# Side-chain swaps in a nanobody modeled against a VOC family protein

The target was a VOC family protein from Streptomycetaceae.

Target sequence: MPILKTYARLWADGLDHSLPLLRTLTGAEPDLLFRFHEIELAAIGDFLVIAGPPSERAKYAHASATVVVSDLDELSEALEAAGAVVTTPETASPTGRFLYARHADGAEVEYVEWVPELVRRIVHRSS

Starting nanobody, numbered sequentially along the chain: EVQLVESGGGLVQAGGSLRLSCAASGFTSSLYFTYWYRQAPGKEREWVAAINVRGGTSYADSVKGRFTISRDNSKNTVYLQMNSLKPEDTAVYYCNVQDFLTISSTKDYWGQGTQVTVSS

The two are predicted to dock like this:
């Protein structure tokens, strides 16, 4: 069971532009807030808000979802076997490591393996 | 409180190497992310390299293959090995730590910076 959480991605100029509505709709506060390079990110409910200047956001704009998996190597093997293509190779982030892949049908997804501490704090807390 | 002290900057000829150090103290969390940033005169501060608690790294395209970020947990020190230096690498280099005090609460810490000058 490699999938732990799935986030719909949202784009904004700043987190303060999106979070008020999302707090109301989800009834929750963000589980995770952090900066990565020139963007800020917030995980709230089943949404991931990606905020920053349009040129910086554009680097990540082609993916429709962020999927947290328990084992990125195992996932990568399954993606390759299914004819998906890695479009951004494995890269480290504050939360662990990620890659982007385009599926054979054209869908593009960010796949993330979180460090064990985040899995415990967020996934096991919410499951 | 977290304190960061950079060292290792200086003047070097193009093609040369330098190693920057960022010594950290006062961490209260086991989850943090360390960057090297740089700022050249008249330009915006930009990220250069980053390392997470598991030792995973990432690099800006302009330095990939030339710079290596690493950490020594026994010294609470993060290093930036800069090889094949170019005049465009001239900048003040800053150490930055995002300390994840809680899942939804982070705090940024910045060093005072160390000057790197690459002569042609």
């Amino acid at each position: 069971m490699p999938i732990l959480k799935t986030y719909a991605r949202l784009w904004a100029d700043g987190l303060d532009h999106s979070l008020p509505l999302l707090r109301t709709l989800t009834g929750a506060e963000p589980d995770l807030l952090f900066r990565f390079h020139e963007i800020e990110l917030a995980a709230i409910g089943d949404f991931l808000v990606i905020a920053g200047p349009p040129s910086e956001r554009a680097k990540y704009a082609h993916a429709s979802a962020t999927v947290v998996v328990s084992d990125l190597d195992e996932l990568s093997e399954a993606l390759e076997a299914a004819g998906a293509v890695v479009t951004t190779p494995e890269t480290a982030s504050p939360t662990g490591r990620f890659l982007y892949a385009r599926h054979a049908d054209g869908a593009e997804v960010e796949y993330v393996e979180w460090v064990p501490e985040l899995v415990r704090r967020i996934v096991h807390r919410s499951s | 409180e977290v304190q960061l002290v950079e060292s290792g900057g200086g003047l070097v000829q193009a093609g040369g190497s330098l190693r920057l150090s960022c010594a950290a103290s006062g961490f209260t969390s086991s989850l943090y992310f360390t960057y090297w940033y740089r700022q050249a005169p008249g330009k915006e501060r930009e990220w250069v390299a980053a390392i997470n608690v598991r030792g995973g790294t990432s690099y800006a395209d302009s330095v990939k293959g030339r710079f290596t970020i690493s950490r020594d947990n026994s010294k609470n020190t993060v290093y930036l090995q800069m090889n094949s230096l170019k005049p465009e690498d001239t900048a003040v280099y800053y150490c930055n730590v995002q300390d994840f005090l809680t899942i939804s609460s982070t705090k940024d810490y910045w060093g005072q910076g160390t000057q790197v000058t690459v002569s042609s």

All structures and effects on binding described here are computed estimates, and none was tested experimentally.

## S30F and N96Y

Versus the baseline, initially the starting nanobody, S30F with N96Y was predicted to bind worse. In the binder, Ser30 of CDR1 had grazed target Glu117, and Asn96 of CDR3 had hydrogen-bonded to target Arg35. The candidate could not be placed reliably, so its contacts were unknown. A bulky ring may have disrupted the Arg35 site, but the two swaps were not separated.

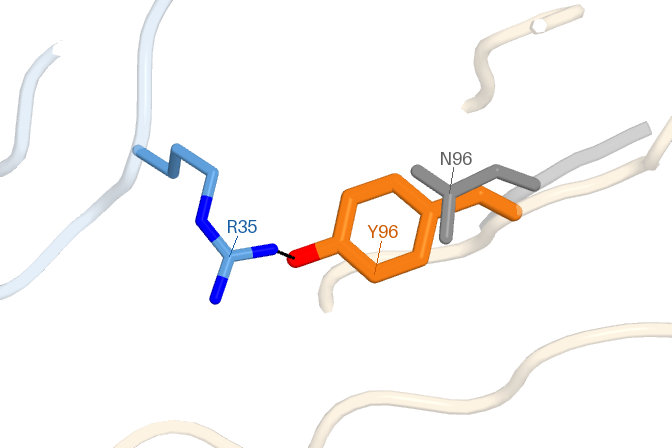
N96Y is shown near target Arg35, with the old side chain gray, the new one orange and target residues blue. Dashes in these pictures mark polar contacts in a single prediction; some don't hold up in repeat predictions, and the text doesn't count them.

## G56K

Where G56K was made, predicted affinity slipped. Binder Gly56 in CDR2 had lightly touched target Ala92, and the lysine candidate gave no dependable pose. A positive charge may be unwelcome with target Arg97 nearby, although no modeled contact confirmed this.

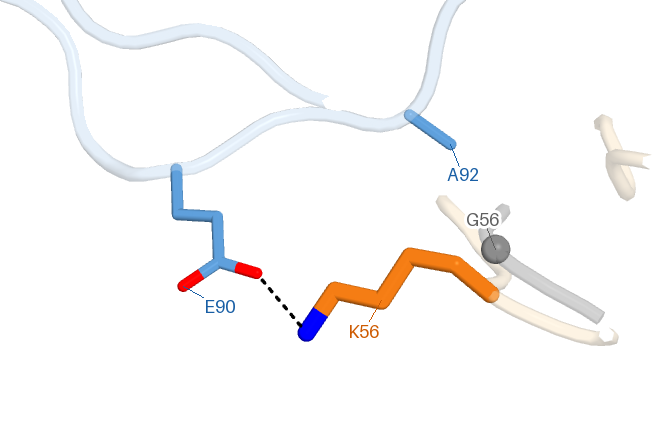
G56K is shown with target Glu90 and Ala92.

## I103R

Under I103R, computed affinity held steady. Binder Ile103 in CDR3 had rested against target Asp31, Leu32 and Arg121. Arginine only skimmed target Glu29, Pro30, Asp31 and Leu33, forming no salt bridge. Elsewhere, binder Leu31 met target Glu117, and binder Thr106 hydrogen-bonded to the backbone of target Phe34. These gains may have offset the lost packing. The baseline kept isoleucine.

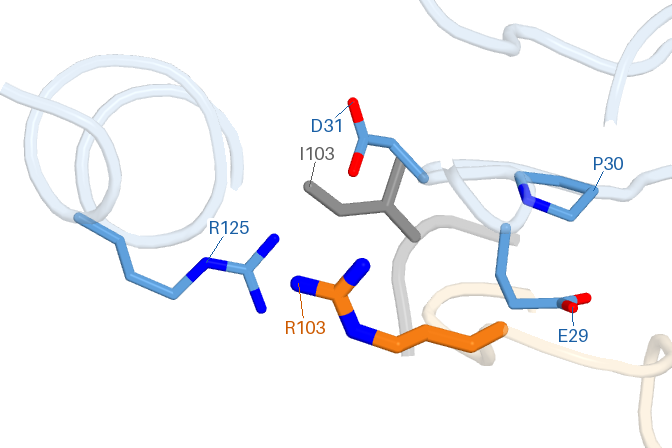
I103R is shown with target Glu29, Pro30, Asp31 and Arg125, with the old binder overlaid on the new pose.

## T57N

Versus the baseline, T57N was predicted to bind about equally well. Both side chains at this CDR2 position made only glancing contact with target Ala92, consistent with a peripheral site that tolerates either small polar residue. The swap was not retained.

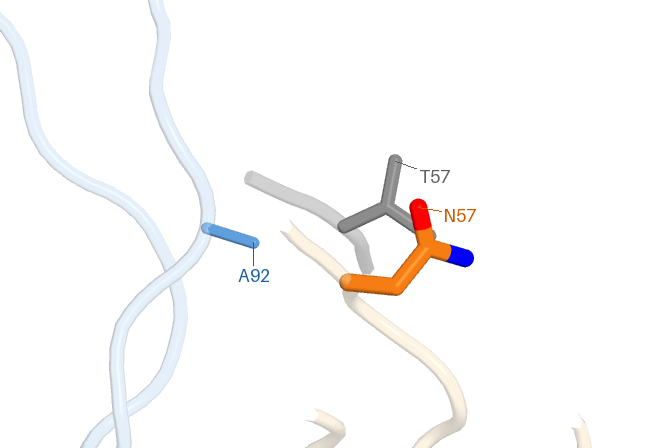
T57N is shown beside target Ala92.

## S58F and Q98Y

Where S58F and Q98Y were combined, modeled affinity fell sharply. Binder Ser58 in CDR2 had brushed target His37, Thr91 and Ala92. Binder Gln98 in CDR3 had lain against target Arg35 and hydrogen-bonded to its backbone. No reliable complex emerged. Losing the glutamine amide or crowding either site with a ring could have been responsible.

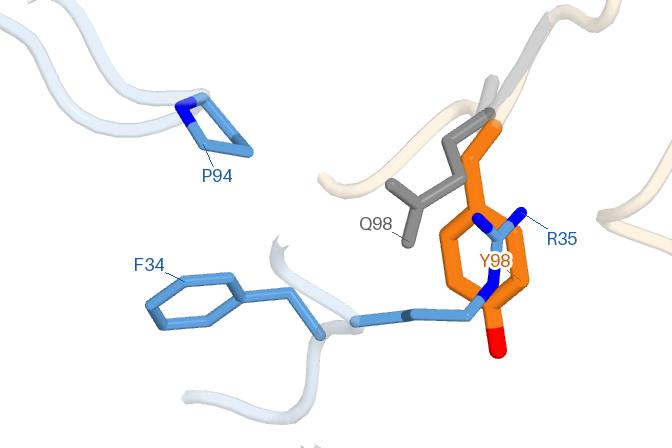
Q98Y is shown with target Phe34, Arg35 and Pro94, with the candidate overlaid on the earlier pose.

## I103L and S104T

Under I103L and S104T, predicted affinity went up substantially, and this candidate became the baseline. Binder Leu103 formed a backbone-to-backbone hydrogen bond with target Leu33. Its side chain exchanged the isoleucine's contacts with target Asp31 and Leu32 for a seat against Leu118, Arg121 and Ile122 on a target helix.

Binder Ser104 had only grazed target Pro30 and Leu33, whereas threonine fitted against the strand residues Asp31, Leu32 and Leu33. Binder Phe33 also gained contact with target Phe36. Leucine's different branching and threonine's extra methyl group plausibly let CDR3 engage helix and strand together, although neither swap was tested alone.

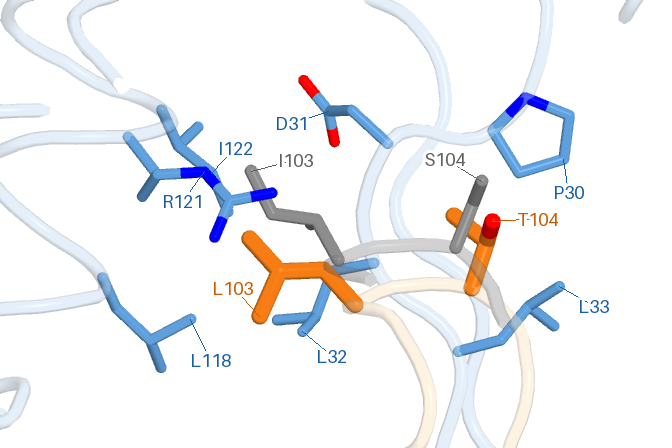
I103L and S104T are shown with target Pro30, Asp31, Leu32, Leu33, Leu118, Arg121 and Ile122.

## N52Y and S58A

Versus the new baseline, N52Y with S58A was predicted to bind much worse. Binder Asn52 in CDR2 had hydrogen-bonded to the backbone of target Ser93 and Gly96. Tyrosine lay against target Ala92, Ser93 and Pro94 without those bonds, and Ala58 gave up the serine's faint contacts.

The pose shifted, and binder Tyr35, Tyr37 and Trp47 found new hydrogen bonds to target Arg35, His37 and Glu38, respectively. However, binder Ser30 lost the hydrogen bond it made to target Glu117 in this baseline, and binder Phe33 left target Phe36 and Ser93. The compact asparagine amide may have been holding CDR2 in register with the target loop.

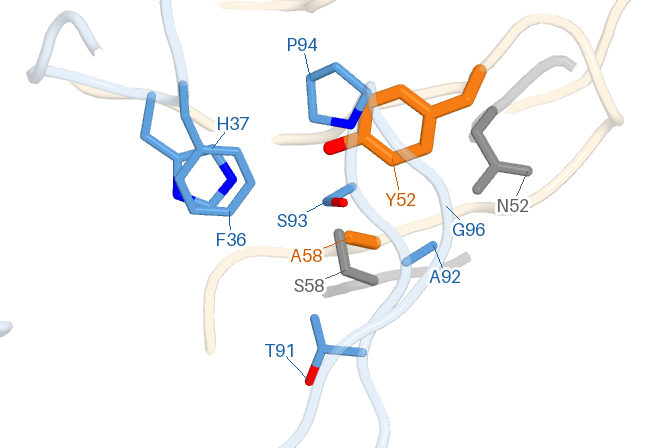
N52Y and S58A are shown with target Phe36, His37, Thr91 to Pro94, and Gly96.

## F33I, R54G and Q98M

Where F33I, R54G and Q98M were made, computed affinity dropped steeply. Binder Phe33 in CDR1 had spanned target Phe36, Ala92, Ser93 and Pro94, but isoleucine reached only Pro94. In CDR2, glycine lacked the contact that Arg54 had made with target Pro116. Binder Met98 lay along target Leu33, Phe34 and Arg35 without the glutamine's hydrogen bond.

Binder Tyr35 also moved its hydrogen bond from the backbone of target His37 to that of Arg35, and binder Ser30 lost its bond to target Glu117. The added nonpolar contact apparently could not make up for these combined losses.

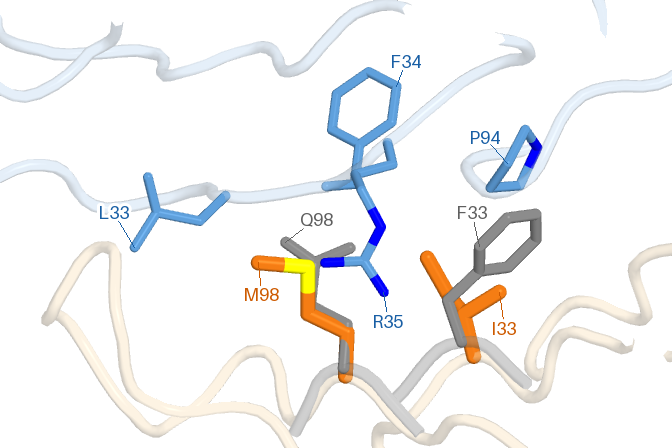
F33I and Q98M are shown with target Leu33, Phe34, Arg35 and Pro94, with the old binder overlaid on the new pose.

## L31F and D108Q

Under L31F and D108Q, predicted affinity went down markedly. In CDR1, phenylalanine settled against target Val115 and Leu118, improving on the marginal contacts of Leu31, but neighboring Ser30 lost its bond to target Glu117. In CDR3, the salt bridge from Asp108 to target Arg35 became a hydrogen bond from neutral glutamine. Removing the charge partner of Arg35 was a plausible cost, though the ring may also have contributed.

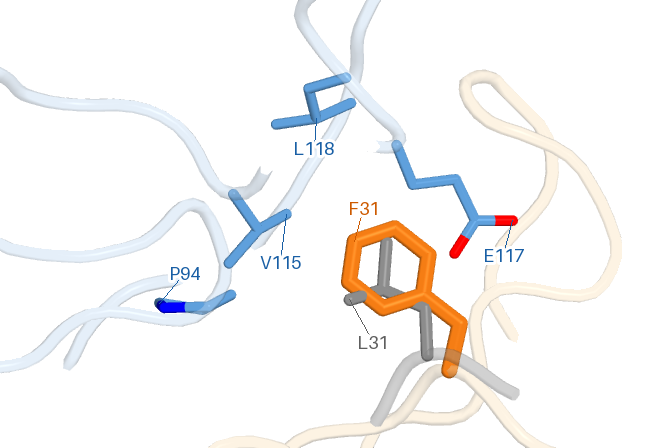
L31F is shown with target Pro94, Val115, Glu117 and Leu118.

## Y35W, R54A and L103I

Versus the baseline, Y35W with R54A and L103I was predicted to bind worse. Binder Trp35 in CDR1 contacted target Phe36 and His37 but lacked the tyrosine's hydrogen bond to the His37 backbone. Binder Ala54 no longer reached target Pro116. Binder Ile103 lost both the helix contacts and the backbone bond to target Leu33, despite the presence of Thr104.

Other contacts rearranged, with binder Phe100 moving from target Phe34 to Leu118. The result fitted a preference for leucine at position 103 without isolating it.

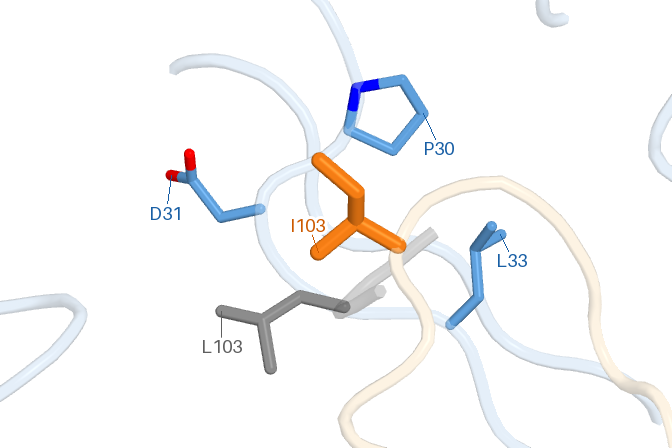
L103I is shown with target Pro30, Asp31 and Leu33, with the old binder overlaid on the new pose.

## K107E

Where K107E was made, modeled affinity slipped. Neither lysine nor glutamate at this CDR3 position touched the target consistently, so the contacts did not explain the decline.

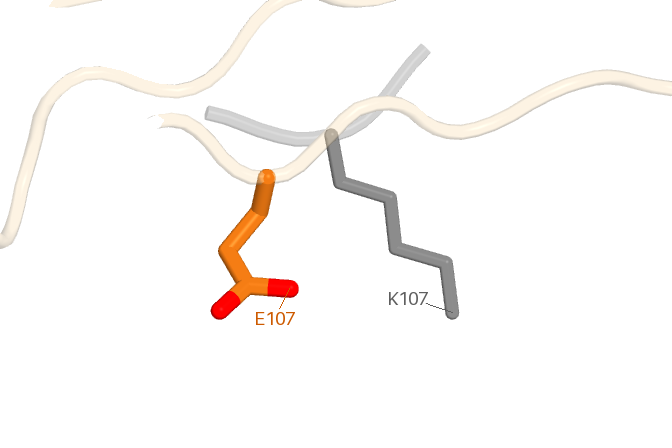
K107E is shown with no target residue close enough to draw.

## G56E

Under G56E, computed affinity went down sharply. Where binder Gly56 had merely grazed target Ala92, glutamate formed a salt bridge with target Arg97. It also came close to the like charge of target Glu90, while binder Arg54 came close to target Arg97. Farther away, binder Phe33 lost target Phe36, and binder Thr104 lost target Leu32 and Leu33.

Repulsion and loosened packing probably outweighed the salt bridge. Together with G56K, this suggested that the mixed charges of this patch suit neither sign well.

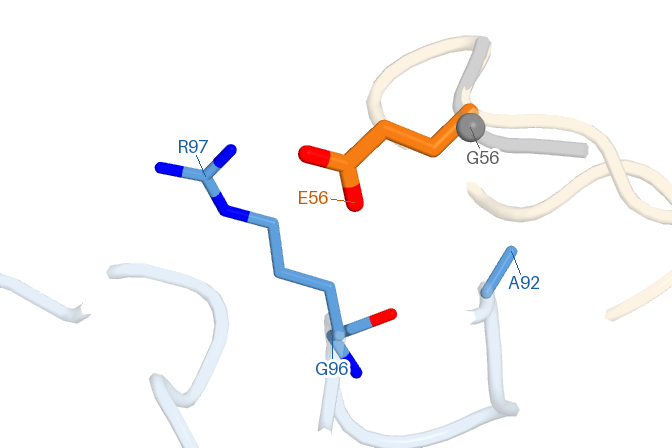
G56E is shown with target Ala92, Gly96 and Arg97.

## F33I, R54G and Q98K

Versus the baseline, F33I with R54G and Q98K was predicted to bind far worse, and no trustworthy pose was obtained. The swaps again removed the binder's Phe33 ring, its Arg54 side chain and the Gln98 amide that bonded to target Arg35. Lysine might have been repelled by that arginine, but the methionine version had also fared very poorly, so charge was not needed to explain the loss.

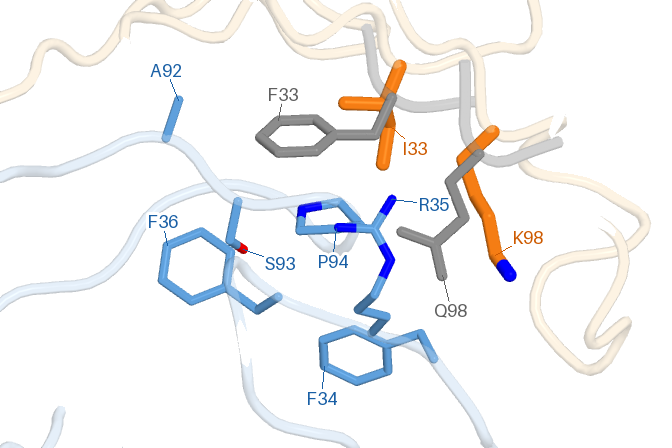
F33I and Q98K are shown with target Phe34 to Phe36 and Ala92 to Pro94, with the candidate overlaid on the earlier pose.

## V53S, D99E and K107E

Where V53S, D99E and K107E were combined, predicted affinity climbed, and all three entered the baseline. Binder position 53 in CDR2 and positions 99 and 107 in CDR3 had no persistent target contact before or after, leaving the gain unexplained. K107E had been unfavorable alone, so the benefit presumably came from the other swaps or from the combination.

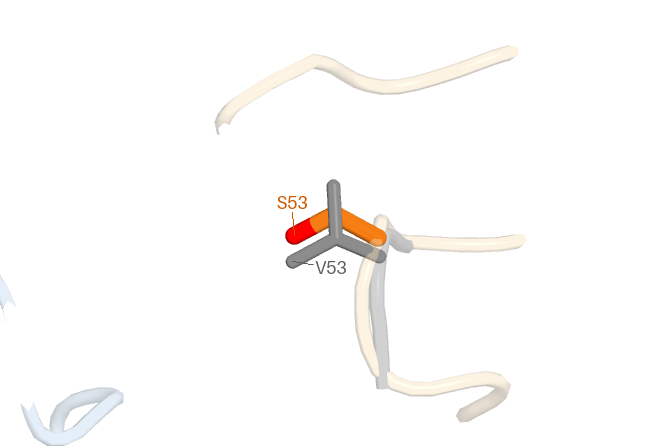
V53S is shown with no target residue within drawing range.

## G56Y

Under G56Y, computed affinity went up, and the candidate became the baseline. Tyrosine turned the glycine's slight touch on target Ala92 into packing against Ala92, Gly96 and Arg97. Binder Leu31 gained contact with target Glu117 and binder Ser58 with target Thr91, although framework Tyr37 lost its hydrogen bond to target Arg35.

The position evidently had room for a large side chain. Unlike lysine and glutamate, both tried on earlier baselines, a neutral ring could plausibly cover this surface without conflicting with target Glu90 or Arg97.

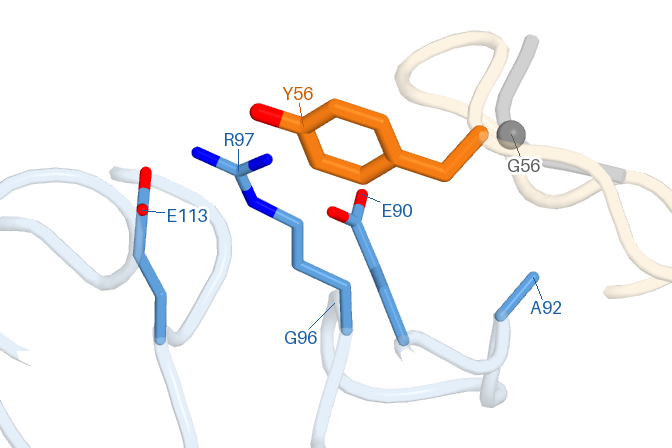
G56Y is shown with target Glu90, Ala92, Gly96, Arg97 and Glu113.

## R54E and E99Y

Versus the baseline, R54E with E99Y was predicted to bind about as well, and neither swap was kept. Binder Glu54 rested against target Val115 and Pro116 as arginine had, which suggested that side-chain length mattered more than charge there. Binder position 99 still made no lasting contact, and binder Tyr56 lost its contact with target Ala92.

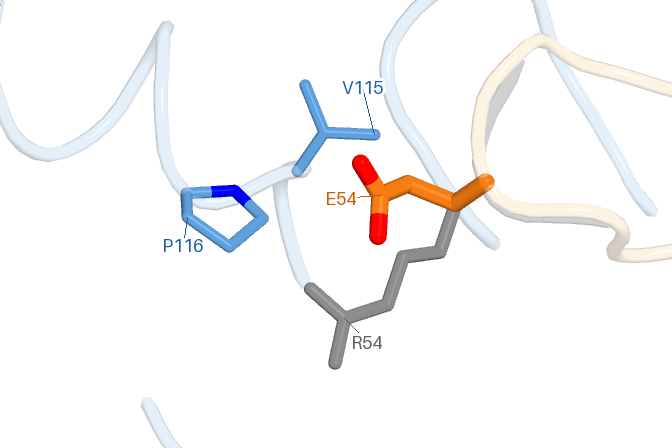
R54E is shown with target Val115 and Pro116.

## L31S, F33Y and D108Y

Where L31S, F33Y and D108Y were made, modeled affinity fell heavily. Binder Ser31 lost the leucine's contact with target Glu117. Binder Tyr33 added a hydrogen bond to the backbone of target Ala92 but no longer met target Phe36. Binder Tyr108 lay against target Arg35 without a salt bridge.

Hydrogen bonds from binder Asn96 to target Arg35 and from binder Ser30 to target Glu117 also disappeared. As in the D108Q candidate, a large predicted loss accompanied removal of the aspartate, although other swaps were present both times.

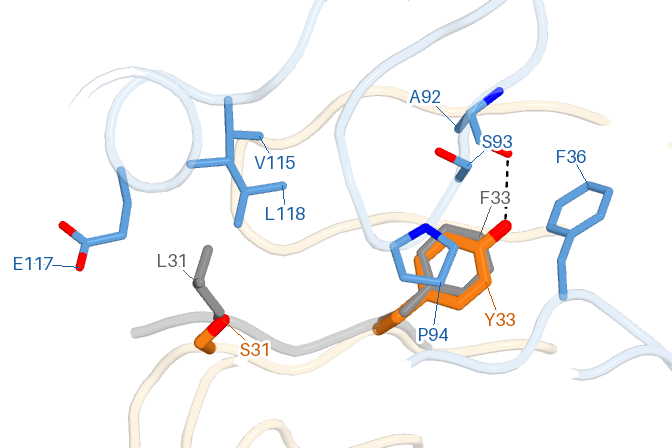
F33Y and L31S are shown with target Phe36, Ala92 to Pro94, Val115, Glu117 and Leu118.

## The final design

The best design carried V53S, G56Y, D99E, I103L, S104T and K107E. It was predicted to bind far better than the starting nanobody, with a confidently modeled interface.

Final sequence: EVQLVESGGGLVQAGGSLRLSCAASGFTSSLYFTYWYRQAPGKEREWVAAINSRGYTSYADSVKGRFTISRDNSKNTVYLQMNSLKPEDTAVYYCNVQEFLTLTSTEDYWGQGTQVTVSS

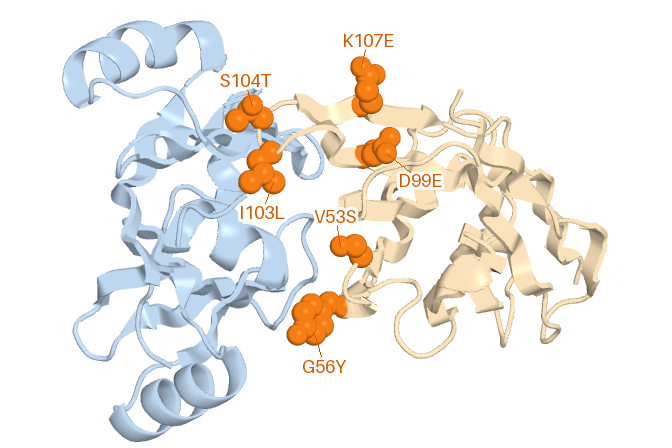
The final complex is shown with the target pale blue, the binder pale orange and the side chains that differ from the start as orange spheres.

## What the predictions favored

Along the target strand, the predictions favored polar partners for Arg35: a carboxylate at binder position 108 and amides at 96 and 98. Binder Tyr35 and Trp47 covered target His37, while binder Phe33 and Phe100 connected target Phe36 and Phe34, respectively, to Pro94. Leucine at binder position 103 with threonine at 104 engaged both the Asp31 to Leu33 stretch and the helix bearing Arg121 and Ile122.

Around the target's Ala92 to Arg97 segment, the models favored asparagine at binder position 52 for backbone hydrogen bonds and neutral, aromatic tyrosine at 56. A long side chain of either charge at binder position 54 reached target Val115 and Pro116, and binder Ser30 and Leu31 met target Glu117.

The clearest feature to avoid was a charge at binder position 56. Candidates that replaced the polar partners of target Arg35, or binder Phe33 or Asn52, were also all predicted to bind worse, though each carried several swaps and no single one could be blamed.